The target was a bacterial plasmid stabilization protein, or possibly one domain of it. Its site was a mostly helical surface beside a short strand near the N-terminus, with both hydrophobic and charged side chains.

Target sequence: MRLQWSGKALSDLVRLHEFLAAVNKPAAARVVKSLTAATAGLIANPRIGEKREEFEPGEVRRILVGQYEMRYEIVESTVYVLRLWHTREER

The binder was an antibody Fv, starting from: VH: EVQLVESGGGLVQPGGSLRLSCAASGFTLRDNIMSWVRQAPGKGLEWVANIITPVGLKYYLDSLKGRFTISRDNAKNSLYLQMNSLRAEDTAVYYCARIDLNYALALDPWGQGTLVTVSS VL: DIQMTQSPSSLSASVGDRVTITCRASQGIDLLLAWYQQKPGKAPKLLLYAASYLQSGVPSRFSGSGSGTDFTLTISSLQPEDFATYYCQQHDFTSSTFGQGTKVEIK

Backbone model:
Amino acid sequence: MRLQWSGKALSDLVRLHEFLAAVNKPAAARVVKSLTAATAGLIANPRIGEKREEFEPGEVRRILVGQYEMRYEIVESTVYVLRLWHTREER
Amino acid sequence: EVQLVESGGGLVQPGGSLRLSCAASGFTLRDNIMSWVRQAPGKGLEWVANIITPVGLKYYLDSLKGRFTISRDNAKNSLYLQMNSLRAEDTAVYYCARIDLNYALALDPWGQGTLVTVSS
Amino acid sequence: DIQMTQSPSSLSASVGDRVTITCRASQGIDLLLAWYQQKPGKAPKLLLYAASYLQSGVPSRFSGSGSGTDFTLTISSLQPEDFATYYCQQHDFTSSTFGQGTKVEIK
Repeated sequence: MRLQWSGKALSDLVRLHEFLAAVNKPAAARVVKSLTAATAGLIANPRIGEKREEFEPGEVRRILVGQYEMRYEIVESTVYVLRLWHTREER
Repeated sequence: EVQLVESGGGLVQPGGSLRLSCAASGFTLRDNIMSWVRQAPGKGLEWVANIITPVGLKYYLDSLKGRFTISRDNAKNSLYLQMNSLRAEDTAVYYCARIDLNYALALDPWGQGTLVTVSS
Repeated sequence: DIQMTQSPSSLSASVGDRVTITCRASQGIDLLLAWYQQKPGKAPKLLLYAASYLQSGVPSRFSGSGSGTDFTLTISSLQPEDFATYYCQQHDFTSSTFGQGTKVEIK
């Protein structure tokens, strides 16, 4: 399995980091590290996330990483990281 | 296929300026995070600067802030490092590298480097 | 700032030896540690990422372990092409710190 971050997922990561860094820089750094490390888990077990049927025929899933949600899609042998949110954000 | 090529190094006097270039091929620079790393002769690796290319956020080694500016030109698929007020301690080989989220923020690939010598 | 301390600074070894290099972070960095190999006059080459994952094309005699603050690179049976300088690196996208390097020389 390969991993690919979308440009929108990168922008989400930056937004989440900068929001938290304004009040707690060490926590913001840990969040980036945790979200990045979680993608290694997806490579080893890509179907661990909850399937999101509203996106069919695409295989879109989500996982929770602490207080954050990661949405990703599996296409052939590639996991595409699509979006990131804080669990209390509106989508 | 993915390749980075630095250029623009050379000999410069203290207090001078120099602009380094890094041409990217095999990927779109705009969709990536890019980095400059330097290595003084006989010394270890030292991080210089990052740019988060899609949003244009820039980060610098604290001691270089104000003297060095990282930038990019999306039309030319190129990364730049503007170096001003150069000092002898800035003498180094300068590498550009891609920060790869797919490899947990590791640097891959690296360019071959370009030598900057700051000397009277 | 996070400081990275490598040990030893240099070592001498023979072909076939088991080599261990350590890297210690001044603060916890989770698994976000990379190892690079650099030969004289060449750019660094990524060996391992996320502490323990081999980059494509890297021989299986290279392995990594650790998390948090203490990390190890191991070469199980040193080969002639492995005589080089090795660097650890911690990274977030706002800054980065390298260890000072470990030079592996032929005995």

Nothing was tested in an assay, so all structures and effects on binding are model predictions. The prefixes H: and L: mark the binder's heavy and light chains, and residues without a prefix belong to the target. Numbering is sequential along each chain and follows no antibody scheme.

In the starting model, CDR-H2 lay along the helix bearing Leu10, Val14 and Glu18, while CDR-H3 reached the strand at Leu3 and Trp5. The light chain covered Leu13, His17 and the helical stretch from Val32 to Thr36.

## Step 1: H:Tyr59

Replacing H:Tyr59 with Trp was computed to be strongly unfavorable against the starting design. The tyrosine, in CDR-H2, had formed a hydrogen bond with Glu18, and the variant could not be placed reliably on the target. Tryptophan is bulkier and lacks the hydroxyl, so it probably could not meet the carboxylate in the same way.

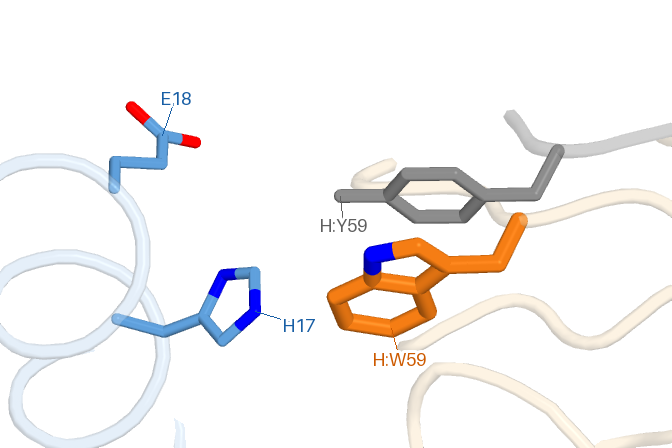
H:Tyr59 to Trp near His17 and Glu18, with the old side chain in gray, the new one in orange and target residues in blue. Here and below, any dashes link polar atoms that lie close in one sampled model; the discussion ignores those that don't recur across predictions.

## Step 2: L:Leu31

L:Leu31 to Asn, in CDR-L1, ranked worse than the starting design. The leucine had made no consistent contact with the target, and the variant's binding position was uncertain. The contacts did not explain the loss.

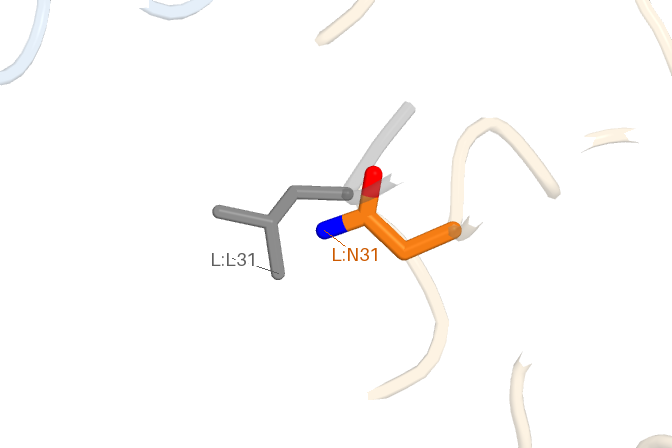
L:Leu31 to Asn, with no target residue near enough to be drawn.

## Step 3: H:Tyr59 and L:Asp92

H:Tyr59 to Phe, together with L:Asp92 to Glu, came out behind the starting design in the prediction. The old residues had supplied the hydrogen bond to Glu18 and, from CDR-L3, a salt bridge to Lys33. The variant gave no dependable structure of the complex. Phenylalanine removes the bonding hydroxyl, and glutamate holds its charge farther out, so either replacement could have been responsible.

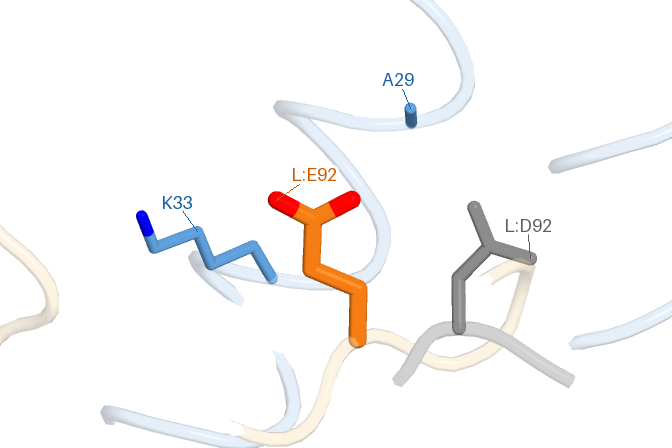
L:Asp92 to Glu, shown with Ala29 and Lys33.

## Step 4: H:Asp31

H:Asp31 to Asn, in CDR-H1, left computed binding about the same and was not kept. The aspartate had only grazed Leu10, and the asparagine brushed Gly7 and Leu10. The charge seemed to matter little at this edge of the interface.

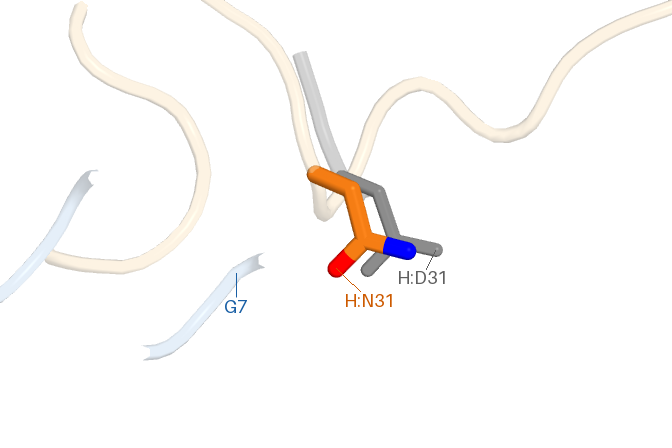
H:Asp31 to Asn beside Gly7.

## Step 5: H:Asn102 and L:Asp30

With H:Asn102 to Gln and L:Asp30 to Gly, computed binding went down from the starting design. H:Asn102, in CDR-H3, had rested against Leu3 and hydrogen-bonded to the backbone of Leu3 and Trp5. L:Asp30, in CDR-L1, had only skimmed Ser34. The variant's placement was unresolved. A longer amide might have overshot the strand, or glycine might have loosened its loop, but the two effects could not be separated.

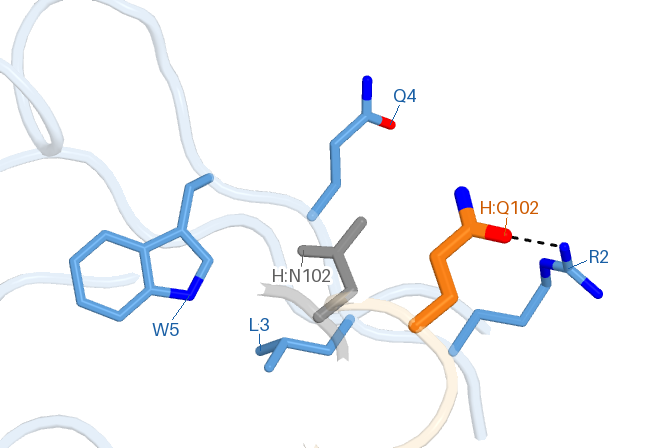
H:Asn102 to Gln alongside Arg2, Leu3, Gln4 and Trp5.

## Step 6: L:Leu32 and L:Thr94

The variant combining L:Leu32 to Asn with L:Thr94 to Asp was predicted to bind worse than the starting design. L:Leu32 of CDR-L1 had leaned on Lys33 and Thr36, and L:Thr94 of CDR-L3 on His17. The new contacts could not be read with confidence. Both replacements removed nonpolar surface from packing positions, which may have accounted for the decline.

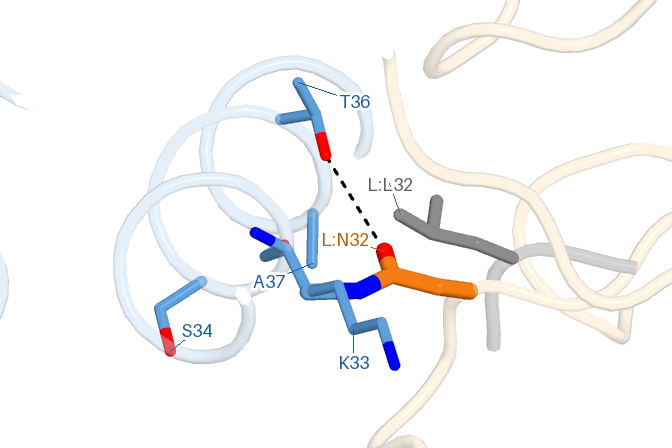
L:Leu32 to Asn facing Lys33, Ser34, Thr36 and Ala37.

## Step 7: H:Val55 and L:Phe93

H:Val55 to Tyr, paired with L:Phe93 to Asp, ranked far worse than the starting design. H:Val55 in CDR-H2 had made only slight contact with Val14, whereas L:Phe93 in CDR-L3 had nestled among Leu13, His17 and Val32. No trustworthy arrangement emerged for the variant. Burying a carboxylate against that largely hydrophobic patch was a likely cost, although the bulky tyrosine could also have contributed.

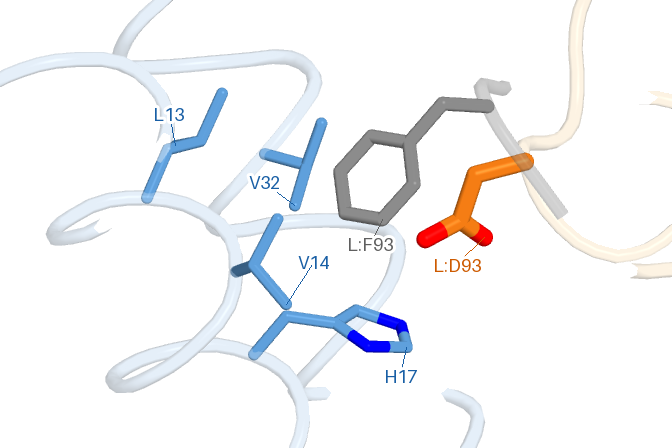
L:Phe93 to Asp, overlaid on the earlier design's pose, with Leu13, Val14, His17 and Val32.

## Step 8: L:Asp30 and L:Phe93

L:Asp30 to Gly with L:Phe93 to Leu came out far behind in the prediction, leaving the starting design as the best design so far. The aspartate had been marginal at Ser34, while the phenylalanine had covered Leu13, His17 and Val32. The model could not settle where the variant sat. Leucine is hydrophobic too, so the patch may have needed the ring's size and flat shape, though the glycine's share was unknown.

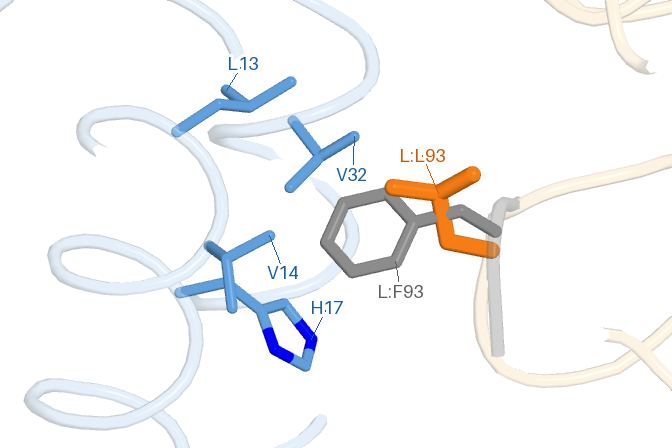
L:Phe93 to Leu, superimposed on the earlier design's pose, among Leu13, Val14, His17 and Val32.

## Step 9: H:Pro54 and L:Thr94

H:Pro54 to Met and L:Thr94 to Glu together were computed to be strongly favorable against the starting design, and both were carried forward. In CDR-H2, the proline had sat against Leu10, and the methionine lay against Ser11. The glutamate kept the threonine's packing with His17 and added a hydrogen bond to it. Elsewhere, the backbone of H:Leu101 gained a hydrogen bond to Trp5.

Glutamate's reach plausibly let it both lie along the histidine and bond to it. The shorter aspartate in step 6 had come with a different partner, so the comparison was not clean, and neither replacement here could be credited alone.

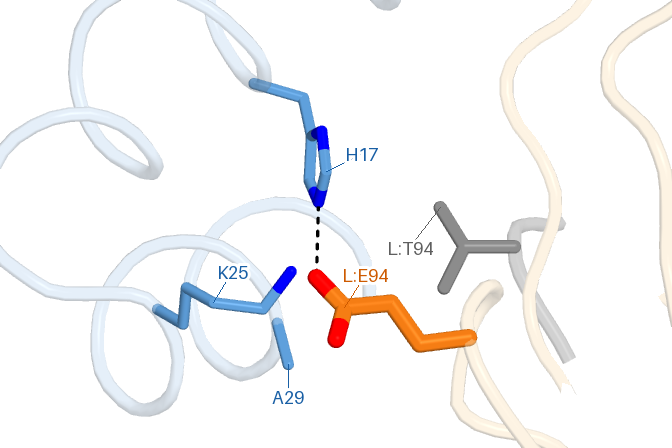
L:Thr94 to Glu, shown with His17, Lys25 and Ala29.

## Step 10: H:Leu57

H:Leu57 to Ser, in CDR-H2, ranked better than the best design so far and was kept. The leucine had pressed against Glu18, and the serine hydrogen-bonded to it instead. H:Val55 also came to rest on Glu18, and L:Leu31 on Ala40. A small hydroxyl donor probably suited the carboxylate better than a hydrocarbon, which can shield it from water but cannot bond to it.

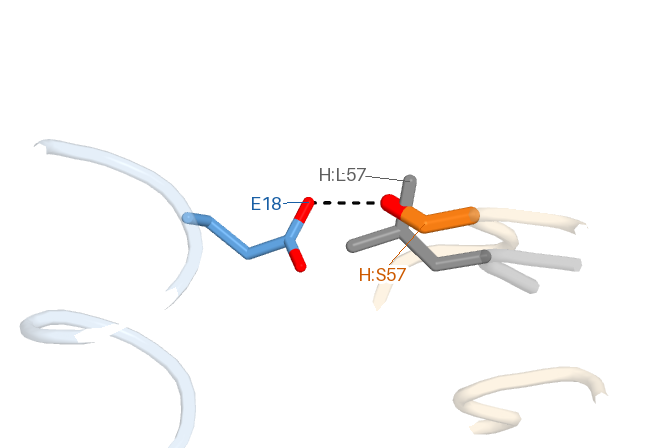
H:Leu57 to Ser next to Glu18.

## Step 11: H:Asp100 and L:Asp30

With H:Asp100 to Asn and L:Asp30 to Glu, computed binding went up, and this became the best design so far. Neither residue at H:100, in CDR-H3, held a stable contact with the target. L:Asp30 had by then been lying against Ala37, and the glutamate kept that contact while hydrogen-bonding to Ser34. A backbone hydrogen bond also appeared between L:His91 and Lys33, and L:Glu94 met Lys25. The extra methylene may have brought Ser34 within reach, but an indirect benefit from neutralizing H:100 was also possible.

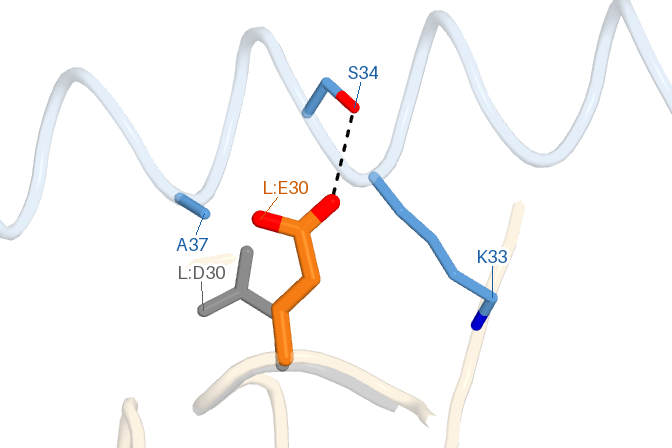
L:Asp30 to Glu near Lys33, Ser34 and Ala37.

## Step 12: H:Leu105 and L:Phe93

The variant with H:Leu105 to His and L:Phe93 to Ile was predicted to bind far worse than the best design so far. H:Leu105 in CDR-H3 had abutted Thr36, and L:Phe93 had still occupied the patch of Leu13, His17 and Val32. The new complex was too uncertain to interpret. As in steps 7 and 8, a large loss accompanied removal of the ring, although the more polar histidine may have added to it.

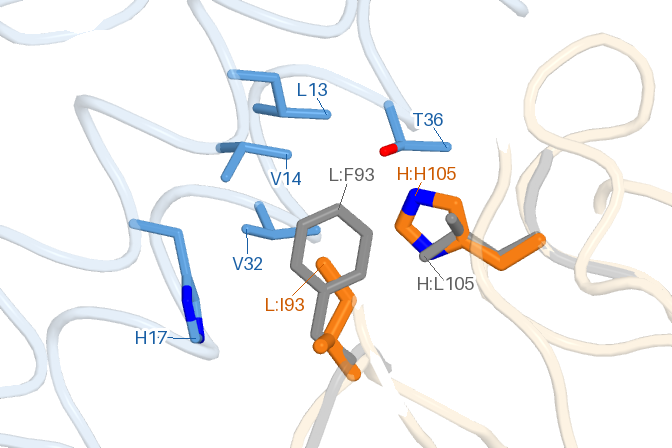
L:Phe93 to Ile and H:Leu105 to His, laid over the earlier design's pose, with Leu13, Val14, His17, Val32 and Thr36.

## Step 13: L:His91 and L:Asp92

L:His91 to Asn with L:Asp92 to Ser came out ahead of the best design so far in the prediction, and both were kept. The old CDR-L3 residues had each engaged Lys33, the histidine through a backbone hydrogen bond and the aspartate through packing and a salt bridge. Neither new residue made lasting contact, and L:Glu94 shifted from Lys25 to Ala29. These contacts did not explain the gain, but the salt bridge was evidently dispensable in this model.

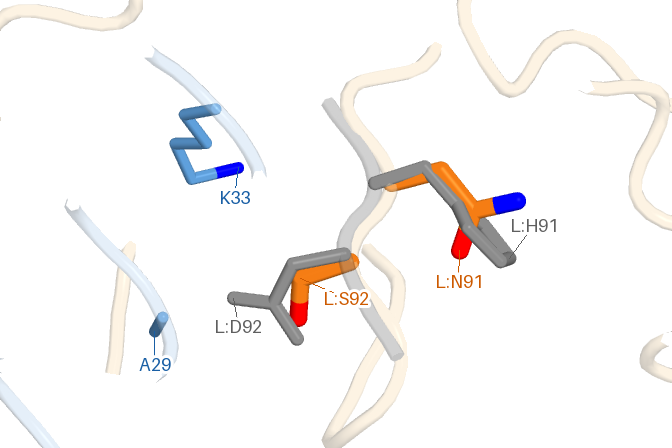
L:His91 to Asn and L:Asp92 to Ser beside Ala29 and Lys33.

## Step 14: H:Asn32

H:Asn32 to Leu, in CDR-H1, ranked about level with the best design so far and was set aside. Both side chains made only glancing contact with Leu10. The position probably lay too far out for added hydrophobic surface to help.

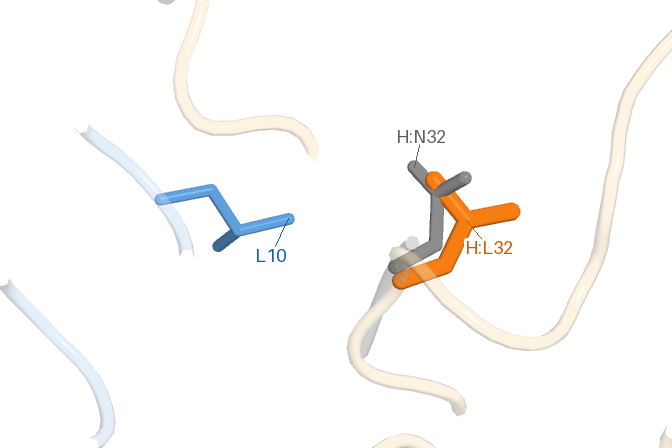
H:Asn32 to Leu near Leu10.

## Step 15: H:Asn102

H:Asn102 to Leu was computed to be strongly unfavorable relative to the best design so far. The asparagine had lain against Leu3 and Gln4 and hydrogen-bonded to the Trp5 backbone, whereas leucine retained only the Leu3 contact. Also lost were the H:Leu101 backbone bond to Trp5, the packing of L:Leu31 with Ala40, and a hydrogen bond from L:Tyr53 to the Ala40 backbone. Leucine is similar in size but has no polar group, so this single replacement suggested that the amide anchored CDR-H3 to the strand.

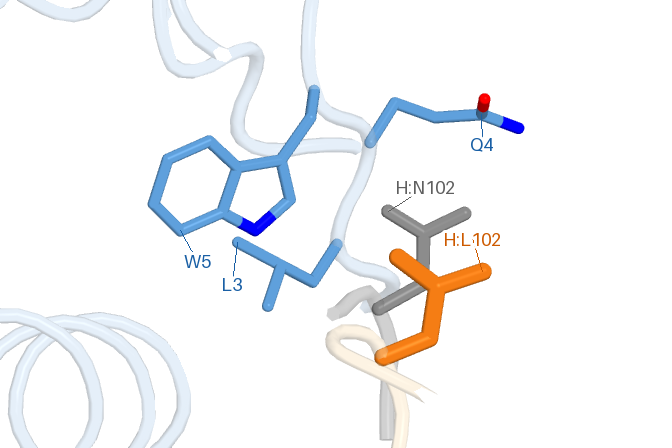
H:Asn102 to Leu alongside Leu3, Gln4 and Trp5.

## Step 16: H:Asn102 and L:Leu31

H:Asn102 to Arg with L:Leu31 to Tyr ranked far worse than the best design so far. Arginine kept the Gln4 contact but lost Leu3 and the bond to the Trp5 backbone, and H:Leu101 again lost its own bond to Trp5. Tyrosine retained the leucine's contact with Ala40, lay against Ala37 and bonded to its backbone, while L:Glu30 lost its packing there. Losing the hold on the strand probably outweighed anything the tyrosine added.

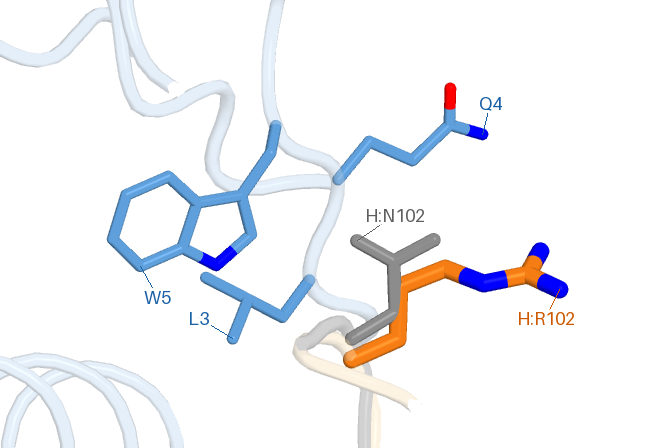
H:Asn102 to Arg facing Leu3, Gln4 and Trp5.

## The resulting design

The design from step 13 was the best overall and was predicted to bind far better than the start. It carried H:Pro54 to Met, H:Leu57 to Ser, H:Asp100 to Asn, L:Asp30 to Glu, L:His91 to Asn, L:Asp92 to Ser and L:Thr94 to Glu. Its interface was modelled with confidence.

Final sequence: VH: EVQLVESGGGLVQPGGSLRLSCAASGFTLRDNIMSWVRQAPGKGLEWVANIITMVGSKYYLDSLKGRFTISRDNAKNSLYLQMNSLRAEDTAVYYCARINLNYALALDPWGQGTLVTVSS VL: DIQMTQSPSSLSASVGDRVTITCRASQGIELLLAWYQQKPGKAPKLLLYAASYLQSGVPSRFSGSGSGTDFTLTISSLQPEDFATYYCQQNSFESSTFGQGTKVEIK

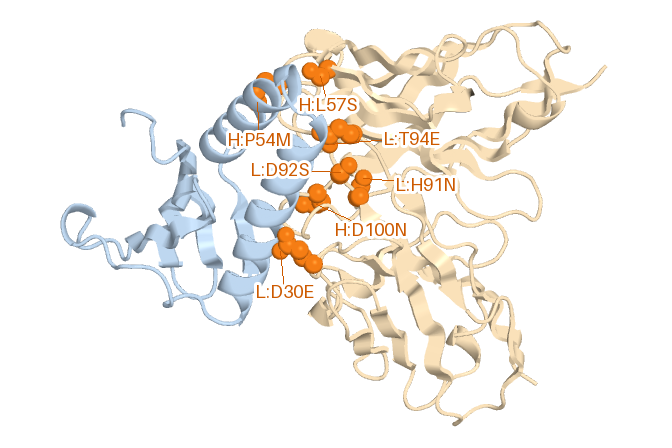
The whole final complex, with the target in pale blue, the binder in pale orange and side chains that differ from the start as orange spheres.

## What the predictions favored

At the strand, the predictions favored the short amide of H:Asn102, which bonded to the Trp5 backbone while H:Leu101 covered Trp5, Leu10 and Leu13. On the patch of Leu13, His17 and Val32 they favored the aromatic L:Phe93, although it was only ever replaced alongside another residue. Nonpolar side chains at H:52, H:54, H:55, H:105, L:31 and L:32 supplied further packing along the helices, and L:Tyr53 reached Ala40 and Ile43.

Polar target residues were best matched with hydrogen-bonding partners of suitable length. The clearest case was the small H:Ser57 at Glu18. L:Glu94 at His17 and L:Glu30 at Ser34 fitted the same pattern, though each arrived in a pair. A salt bridge to Lys33 was not required, and the replacements at H:31 and H:32 made little difference.

The predictions argued against a nonpolar or longer side chain at H:102, a nonaromatic one at L:93, giving up the tyrosine at H:59, and asparagine at L:31. More tentatively, they also disfavored polar replacements for the leucines at L:32 and H:105.